# Changing a nanobody against a BLUF domain protein

The target is a BLUF domain-containing protein from Sphingomonas.

Target sequence: MIHVSAFRRVIYTSRAVGDDQRADHQAILSTSRRNNGMDGISGILWIGDGEYRQLLEGPVDSVRETLSRIMRDPRHTDIRILDDGMTDGPAFGEWAMAGLPGDHPAQAAERLRLLLRNADPTIRQFFPVD

Starting nanobody, numbered sequentially: QVQLQESGGGLVQAGGSLRLSCAASGSNIRHRIMGWYRQAPGKEREFVAAIFGEFFTDYADSVKGRFTISRDNAKNTVYLQMNSLKPEDTAVYYCAVLSGSRNRYDYWGQGTQVTVSS

Modelled complex:
């Protein structure tokens, strides 16, 4: 029996730019939810304090293509890859966003905490929880 | 304030190999997206390879299977191993830090010439 981990994980941060970040967040939500679902990508996008912070996991080619699109996205800059590598399997069942359009900071923080409630310390360390 | 210095270019026969190096100073590149671009005479600068973090890489179709991008974070250096070189690979090769924005924060090296003779 061959067991091959086809799943990769990447965690990055970036700084949000642009004049209408609420509209940007709405566009990101709708586009990412559709594309990530079709591409088999799961993870979390945190939005807060002018920052994007995201964990993406999925098939290697899907993650690579998604990172390429993220790199070209004009809505942020100063992208930093905090961690990348193979994963034993997806830590999340789907892609989700913390910091939804219209959220107050406390609502975004609580949503992030809930999304990460069962996450391994090797993941939680990269997000502003606790 | 990142400074990038390419080295390793030169004249090589078709079918040969070269390894380009890009030493970075002024900032740690460990968490940055690094890339190689090239510009042949009379042509626009074109993408060659990028490395996202330690293991994710992307390549232009024209170089896949022949070129390998890598990095050594302890030396703050990015490499481009070029094998099976062809005359059409002749160009000035540039190393870059890719910020992921239409903002002007991208940083480029001065370039190193690679010439592949028939």
């Amino acid at each position: 029996m061959i067991h091959v981990s086809a799943f990769r994980r990447v965690i990055y941060t970036s700084r949000a730019v642009g004049d209408d970040q609420r509209a940007d967040h709405q566009a990101i939500l709708s586009t990412s939810r559709r594309n990530n679902g079709m591409d088999g990508i799961s993870g979390i996008l945190w939005i807060g304090d002018g920052e994007y912070r995201q964990l993406l996991e999925g098939p290697v080619d899907s993650v690579r293509e998604t990172l390429s699109r993220i790199m070209r996205d004009p809505r942020h800059t100063d992208i930093r890859i905090l961690d990348d590598g193979m994963t034993d399997g997806p830590a999340f069942g789907e892609w989700a966003m913390a910091g939804l359009p219209g959220d107050h900071p406390a609502q975004a923080a609580e949503r992030l905490r809930l999304l990460l409630r069962n996450a391994d310390p090797t993941i939680r360390q990269f997000f502003p929880v606790d | 304030q990142v400074q990038l210095q390419e080295s390793g270019g030169g004249l090589v026969q078709a079918g040969g190999s070269l390894r380009l190096s890009c030493a970075a100073s002024g900032s740690n590149i460990r968490h940055r997206i690094m890339g190689w671009y090239r510009q042949a005479p009379g042509k626009e600068r074109e993408f060659v390879a990028a490395i996202f973090g330690e293991f994710f890489t992307d390549y232009a179709d024209s170089v896949k299977g022949r070129f390998t991008i890598s990095r050594d974070n302890a030396k703050n250096t990015v490499y481009l191993q070029m094998n099976s070189l062809k005359p059409e690979d002749t160009a000035v090769y540039y190393c870059a830090v890719l910020s992921g924005s239409r903002n002007r924060y991208d940083y480029w090296g001065q370039g190193t010439q690679v010439t592949v003779s028939s």

All structures and binding effects described here are predicted by computation, not measured.

1. The first mutant combines S99R and R102Y in the binder's CDR3. S99 pairs backbone to backbone with target D78 and I79, while R102 has no steady contact. Should these changes be adopted, the target is predicted to be held more weakly. No reliable pose emerges to explain why, and the starting design remains the running best.

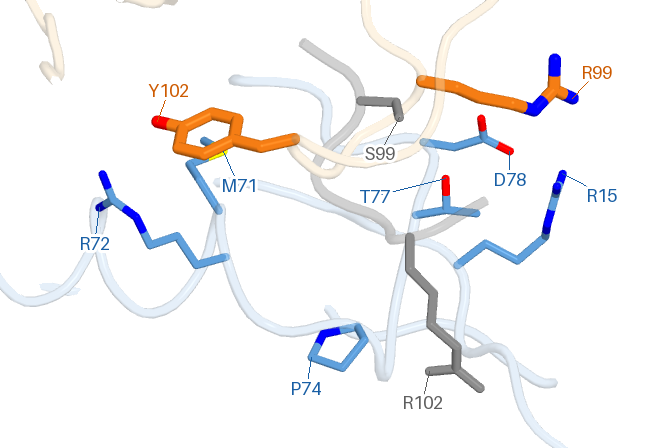
S99R and R102Y near target M71, R72, T77 and D78, with old side chains gray, new ones orange and target residues blue. Only one of the repeated predictions is pictured each time, with dashes for its possible hydrogen bonds; the text follows the consensus of the predictions, so the two can differ.

2. R102Y returns with H31G in CDR1 and F56L in CDR2. H31 hydrogen-bonds to the backbone of target I81, and F56 rests against target R8, V63, L67 and D84. These changes render the modelled binder stickier, and all three are carried forward. G31 keeps the backbone pairing, L56 bonds through its backbone to target D84, and Y102 grazes target R72, though binder R32 loses its salt bridge to target D78. The smaller leucine may let CDR2 settle closer, but no single change can be credited.

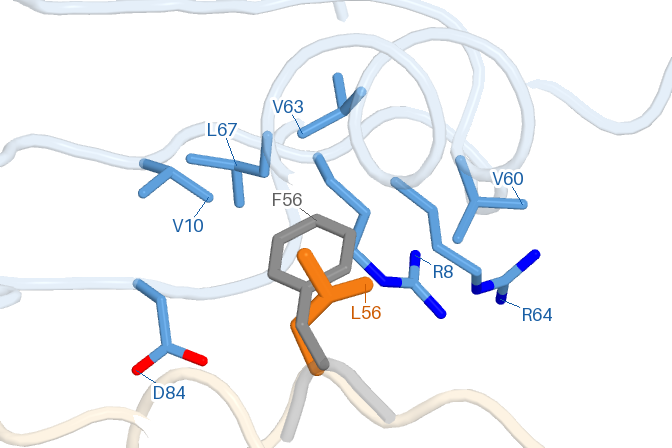
F56L beside target R8, V63, R64, L67 and D84.

3. Next come G31K, R32S and D58G. G31 pairs with target I81, R32 lies against the like-charged target R80, and D58 forms a salt bridge with target R64. As a result of these changes, predicted affinity decreases sharply. The pose is uncertain, but any relief of repulsion at R80 may be outweighed by losing the salt bridge.

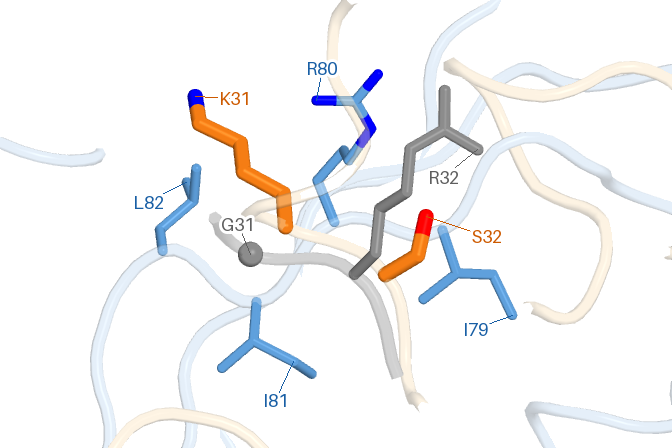
R32S and G31K near target R80 and I81, overlaid on the earlier pose.

4. F52V shrinks a CDR2 ring that touches target L67, and G100L enlarges a CDR3 residue that skims target M71, H76 and I79. This mutant is flagged as probably far looser than the running best. It has no dependable pose; valine may leave a hydrophobic gap, or leucine may crowd the loop.

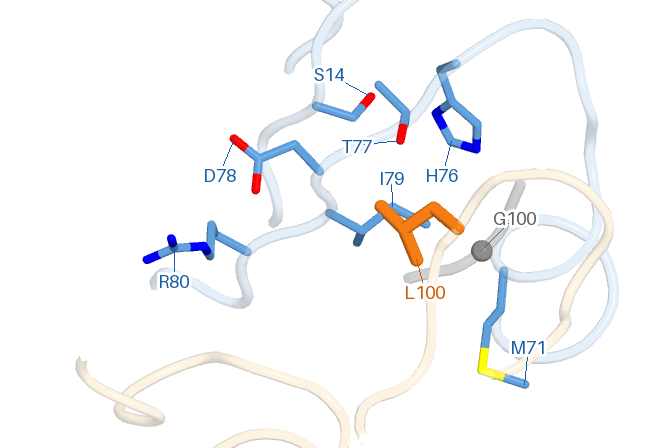
G100L near target M71, H76 and I79, overlaid on the earlier pose.

5. L98M, S99Y and S101T all fall in CDR3. L98 leans on target M71, S101 pairs with that residue's backbone, and S99 brushes target T77, D78 and I79. In the prediction, the changes neither help nor hurt binding, and they are not kept. M98 still touches M71, Y99 makes only light contact, T101 bonds to T77, and binder R32 regains its salt bridge. The contacts seem rearranged without net benefit.

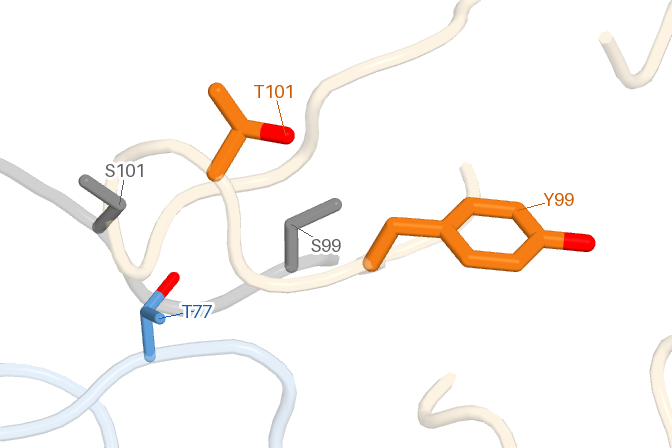
S101T and S99Y with target T77, the old binder overlaid on the new pose.

6. D58W replaces the salt-bridge partner of target R64, and R104D reverses a CDR3 charge that has no steady contact. Following these changes, the binder is expected to bind much less tightly. No trustworthy pose results. Position 58 is the likelier cause, since tryptophan is bulky and cannot balance arginine's charge.

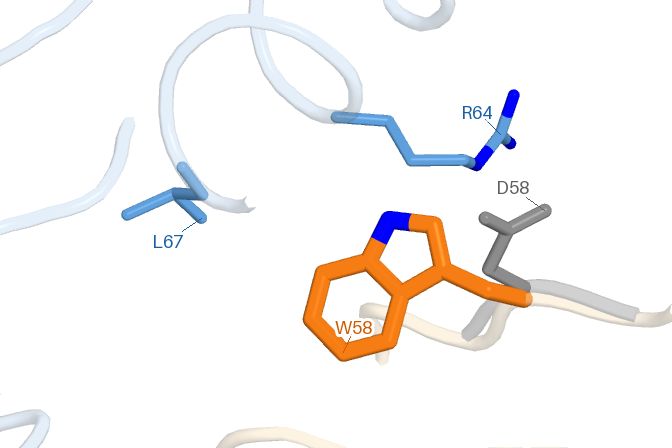
D58W near target R64 and L67, overlaid on the earlier pose.

7. This mutant carries R30P, F52M and S99T. R30 grazes target R80, F52 touches target L67, and S99 lies lightly along target T77 to I79. Should these changes be adopted, the predicted hold on the target becomes far weaker. Without a settled pose the cause is unclear, though proline could distort CDR1 and methionine lacks the ring's rigid shape.

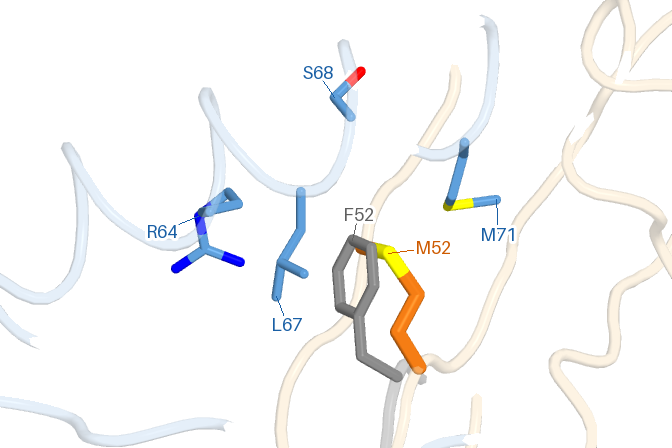
F52M beside target R64, L67, S68 and M71.

8. I33W, E54K and D58Y come together. I33 nestles against target M71 and I81, the backbone of E54 bonds to target D84, and D58 pairs with target R64. The changes render the modelled binder far less sticky. It adopts a different pose, with W33 against target F7, P59 and P90, Y58 against target V4 and D88, and K54 barely reaching target M1. The large rings may not fit the original site.

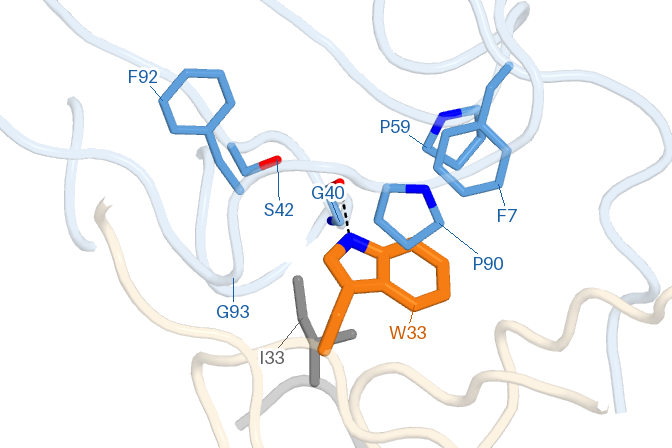
I33W among target F7, G40, P59, P90 and G93, the old binder overlaid on the new pose.

9. F55I alters a residue that touches target D84 and bonds to it through the backbone, while Y102F alters one that grazes target R72. As a result, computed affinity holds about level, and the running best stays. I55 keeps the bond, and F102 rests on target P74. The backbone at 55 seems to matter more than its ring, and the hydroxyl at 102 appears dispensable.

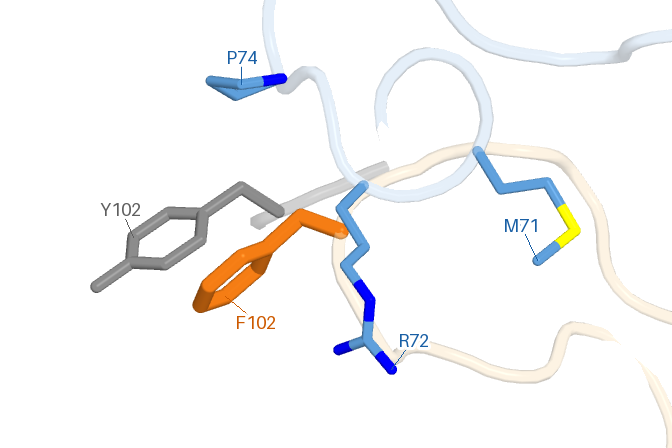
Y102F near target M71, R72 and P74.

10. G31T, R32P and S101T follow. G31 and S101 pair with the backbones of target I81 and M71 respectively, and R32 lies against target R80. The prediction flags this mutant as probably much looser than the running best, with no clear pose. Because S101T was tolerated in mutant 5, suspicion falls on CDR1, where proline could disrupt the neighboring backbone pairing.

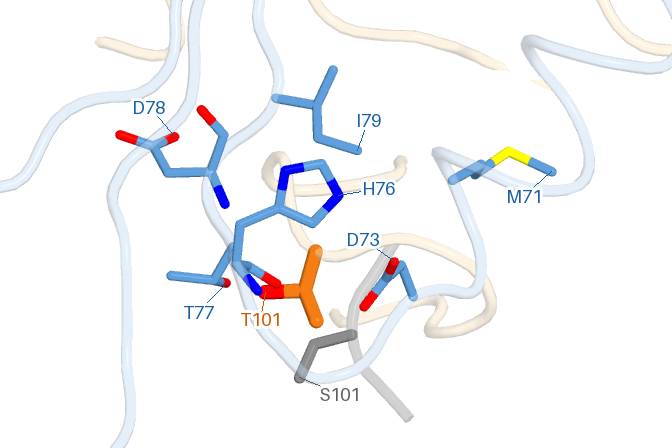
S101T near target M71, H76 and T77, overlaid on the earlier pose.

11. T57A and S101G trim residues that bond through their backbones, to target R64 and M71 respectively. When evaluated, the changes help predicted binding, and this mutant becomes the running best. Both bonds survive, and the backbone of binder G100 gains one to target T77. Glycine's flexibility may let CDR3 fit more closely, although T57A could also contribute.

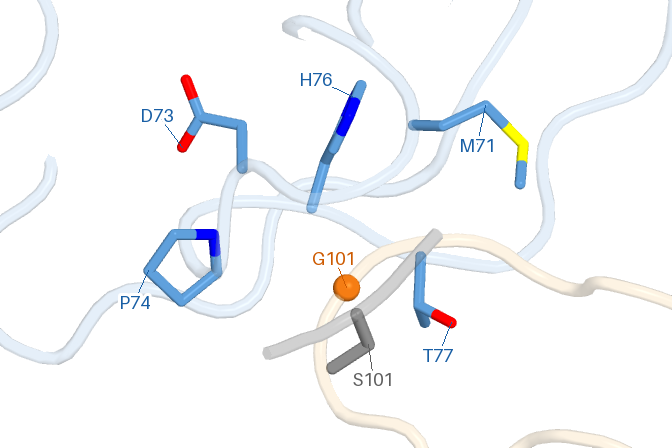
S101G beside target M71, P74, H76 and T77.

12. This mutant joins D58F, G101S and D106G. D58 now touches target R64 and hydrogen-bonds to target S68, G101 pairs with target M71, and D106 has no steady partner. Following these changes, the binder is predicted to bind far less tightly. Its pose is unresolved. Earlier designs accommodate serine at 101, so losing the polar contacts of D58 is a likelier explanation.

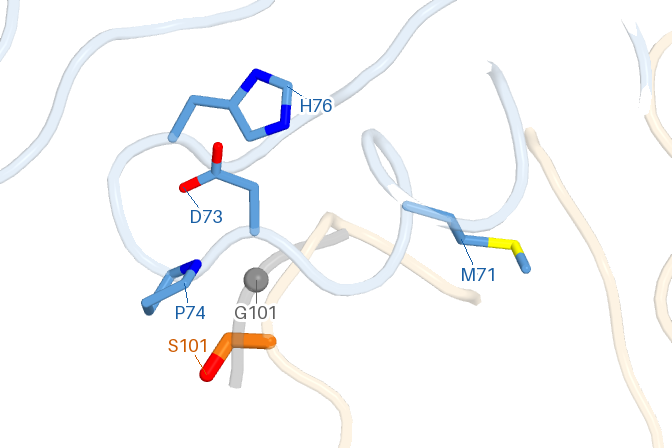
G101S near target M71, D73, P74 and H76.

13. F52M reappears with G100F. F52 touches target L67, and the backbone of G100 bonds to target T77. Should this pair be adopted, the target is expected to be held more weakly. M52 spreads across target R64, L67 and M71, F100 meets target D78, and binder Y102 reaches M71. However, the T77 bond disappears, as do binder L56's bond and F55's packing with target D84, and R32's contact with target R80. The added packing apparently fails to repay these losses.

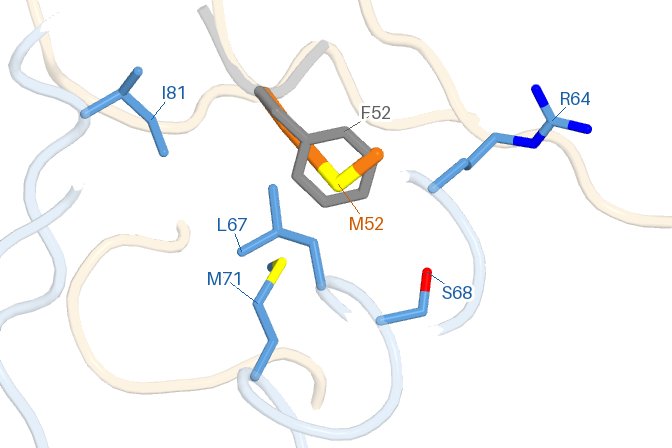
F52M among target R64, L67, M71 and I81.

14. G31Y and I33W enlarge CDR1, where G31 pairs with target I81 and I33 fits against target M71, I79 and I81. They render the binder much less sticky in the prediction. No convincing pose is found. As in mutant 8, tryptophan may be too large for this hydrophobic patch, though it is never tested alone.

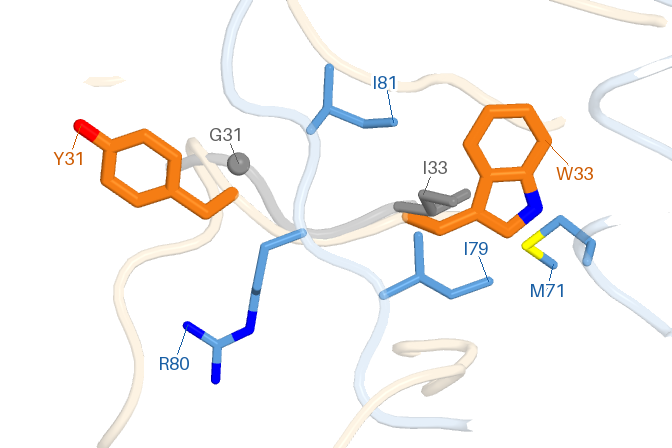
I33W and G31Y near target M71, I79 and I81, overlaid on the earlier pose.

15. G53I alters a CDR2 residue that skims target I81 and D84, and D106W alters one without a steady contact. As a result, predicted affinity falls steeply. The pose is uncertain, but isoleucine may crowd the turn that presents the binder's backbone to D84.

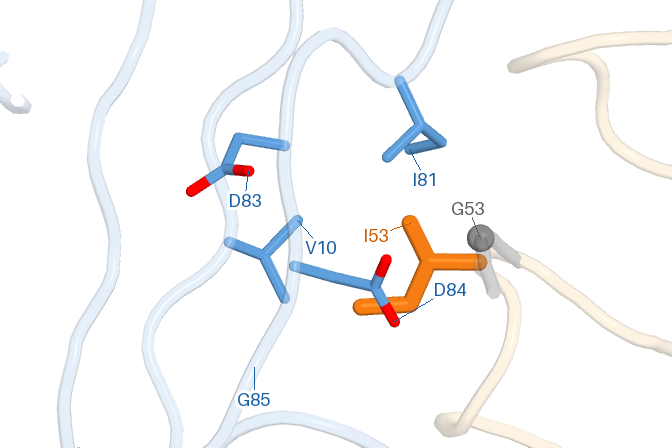
G53I near target V10, I81 and D84, overlaid on the earlier pose.

The best design overall is mutant 11, carrying H31G, F56L, T57A, S101G and R102Y. It is predicted to bind far better than the start, with moderate confidence in its interface.

Final sequence: QVQLQESGGGLVQAGGSLRLSCAASGSNIRGRIMGWYRQAPGKEREFVAAIFGEFLADYADSVKGRFTISRDNAKNTVYLQMNSLKPEDTAVYYCAVLSGGYNRYDYWGQGTQVTVSS

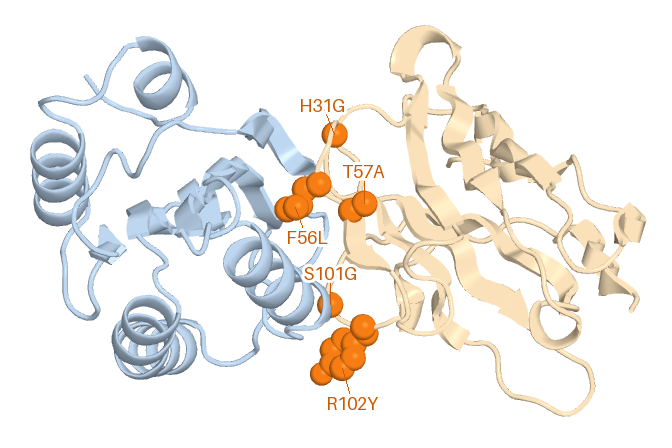
The whole final complex, with the target pale blue, the binder pale orange and side chains that differ from the start as orange spheres.

The predictions favor a binder whose backbone lies close to this target. Binder position 31 bonds to target I81, positions 54 to 56 to D84, position 57 to R64, and positions 99 to 101 to M71 and the T77 to I79 loop. Small residues suit much of this arrangement: glycine at 31, 53, 100 and 101, and alanine at 57, with the moderately sized leucine at 56.

Among the binder's side chains, the predictions favor hydrophobic I33, F52 and L98 against target L67, M71, I79 and I81, an aspartate at 58 facing target R64 and S68, and tyrosine or phenylalanine at 102 near target P74. They argue against replacing D58 or F52, putting proline in CDR1, or adding bulk at 31, 33, 53 or 100. Every mutant combines changes, so these preferences for individual positions remain inferences.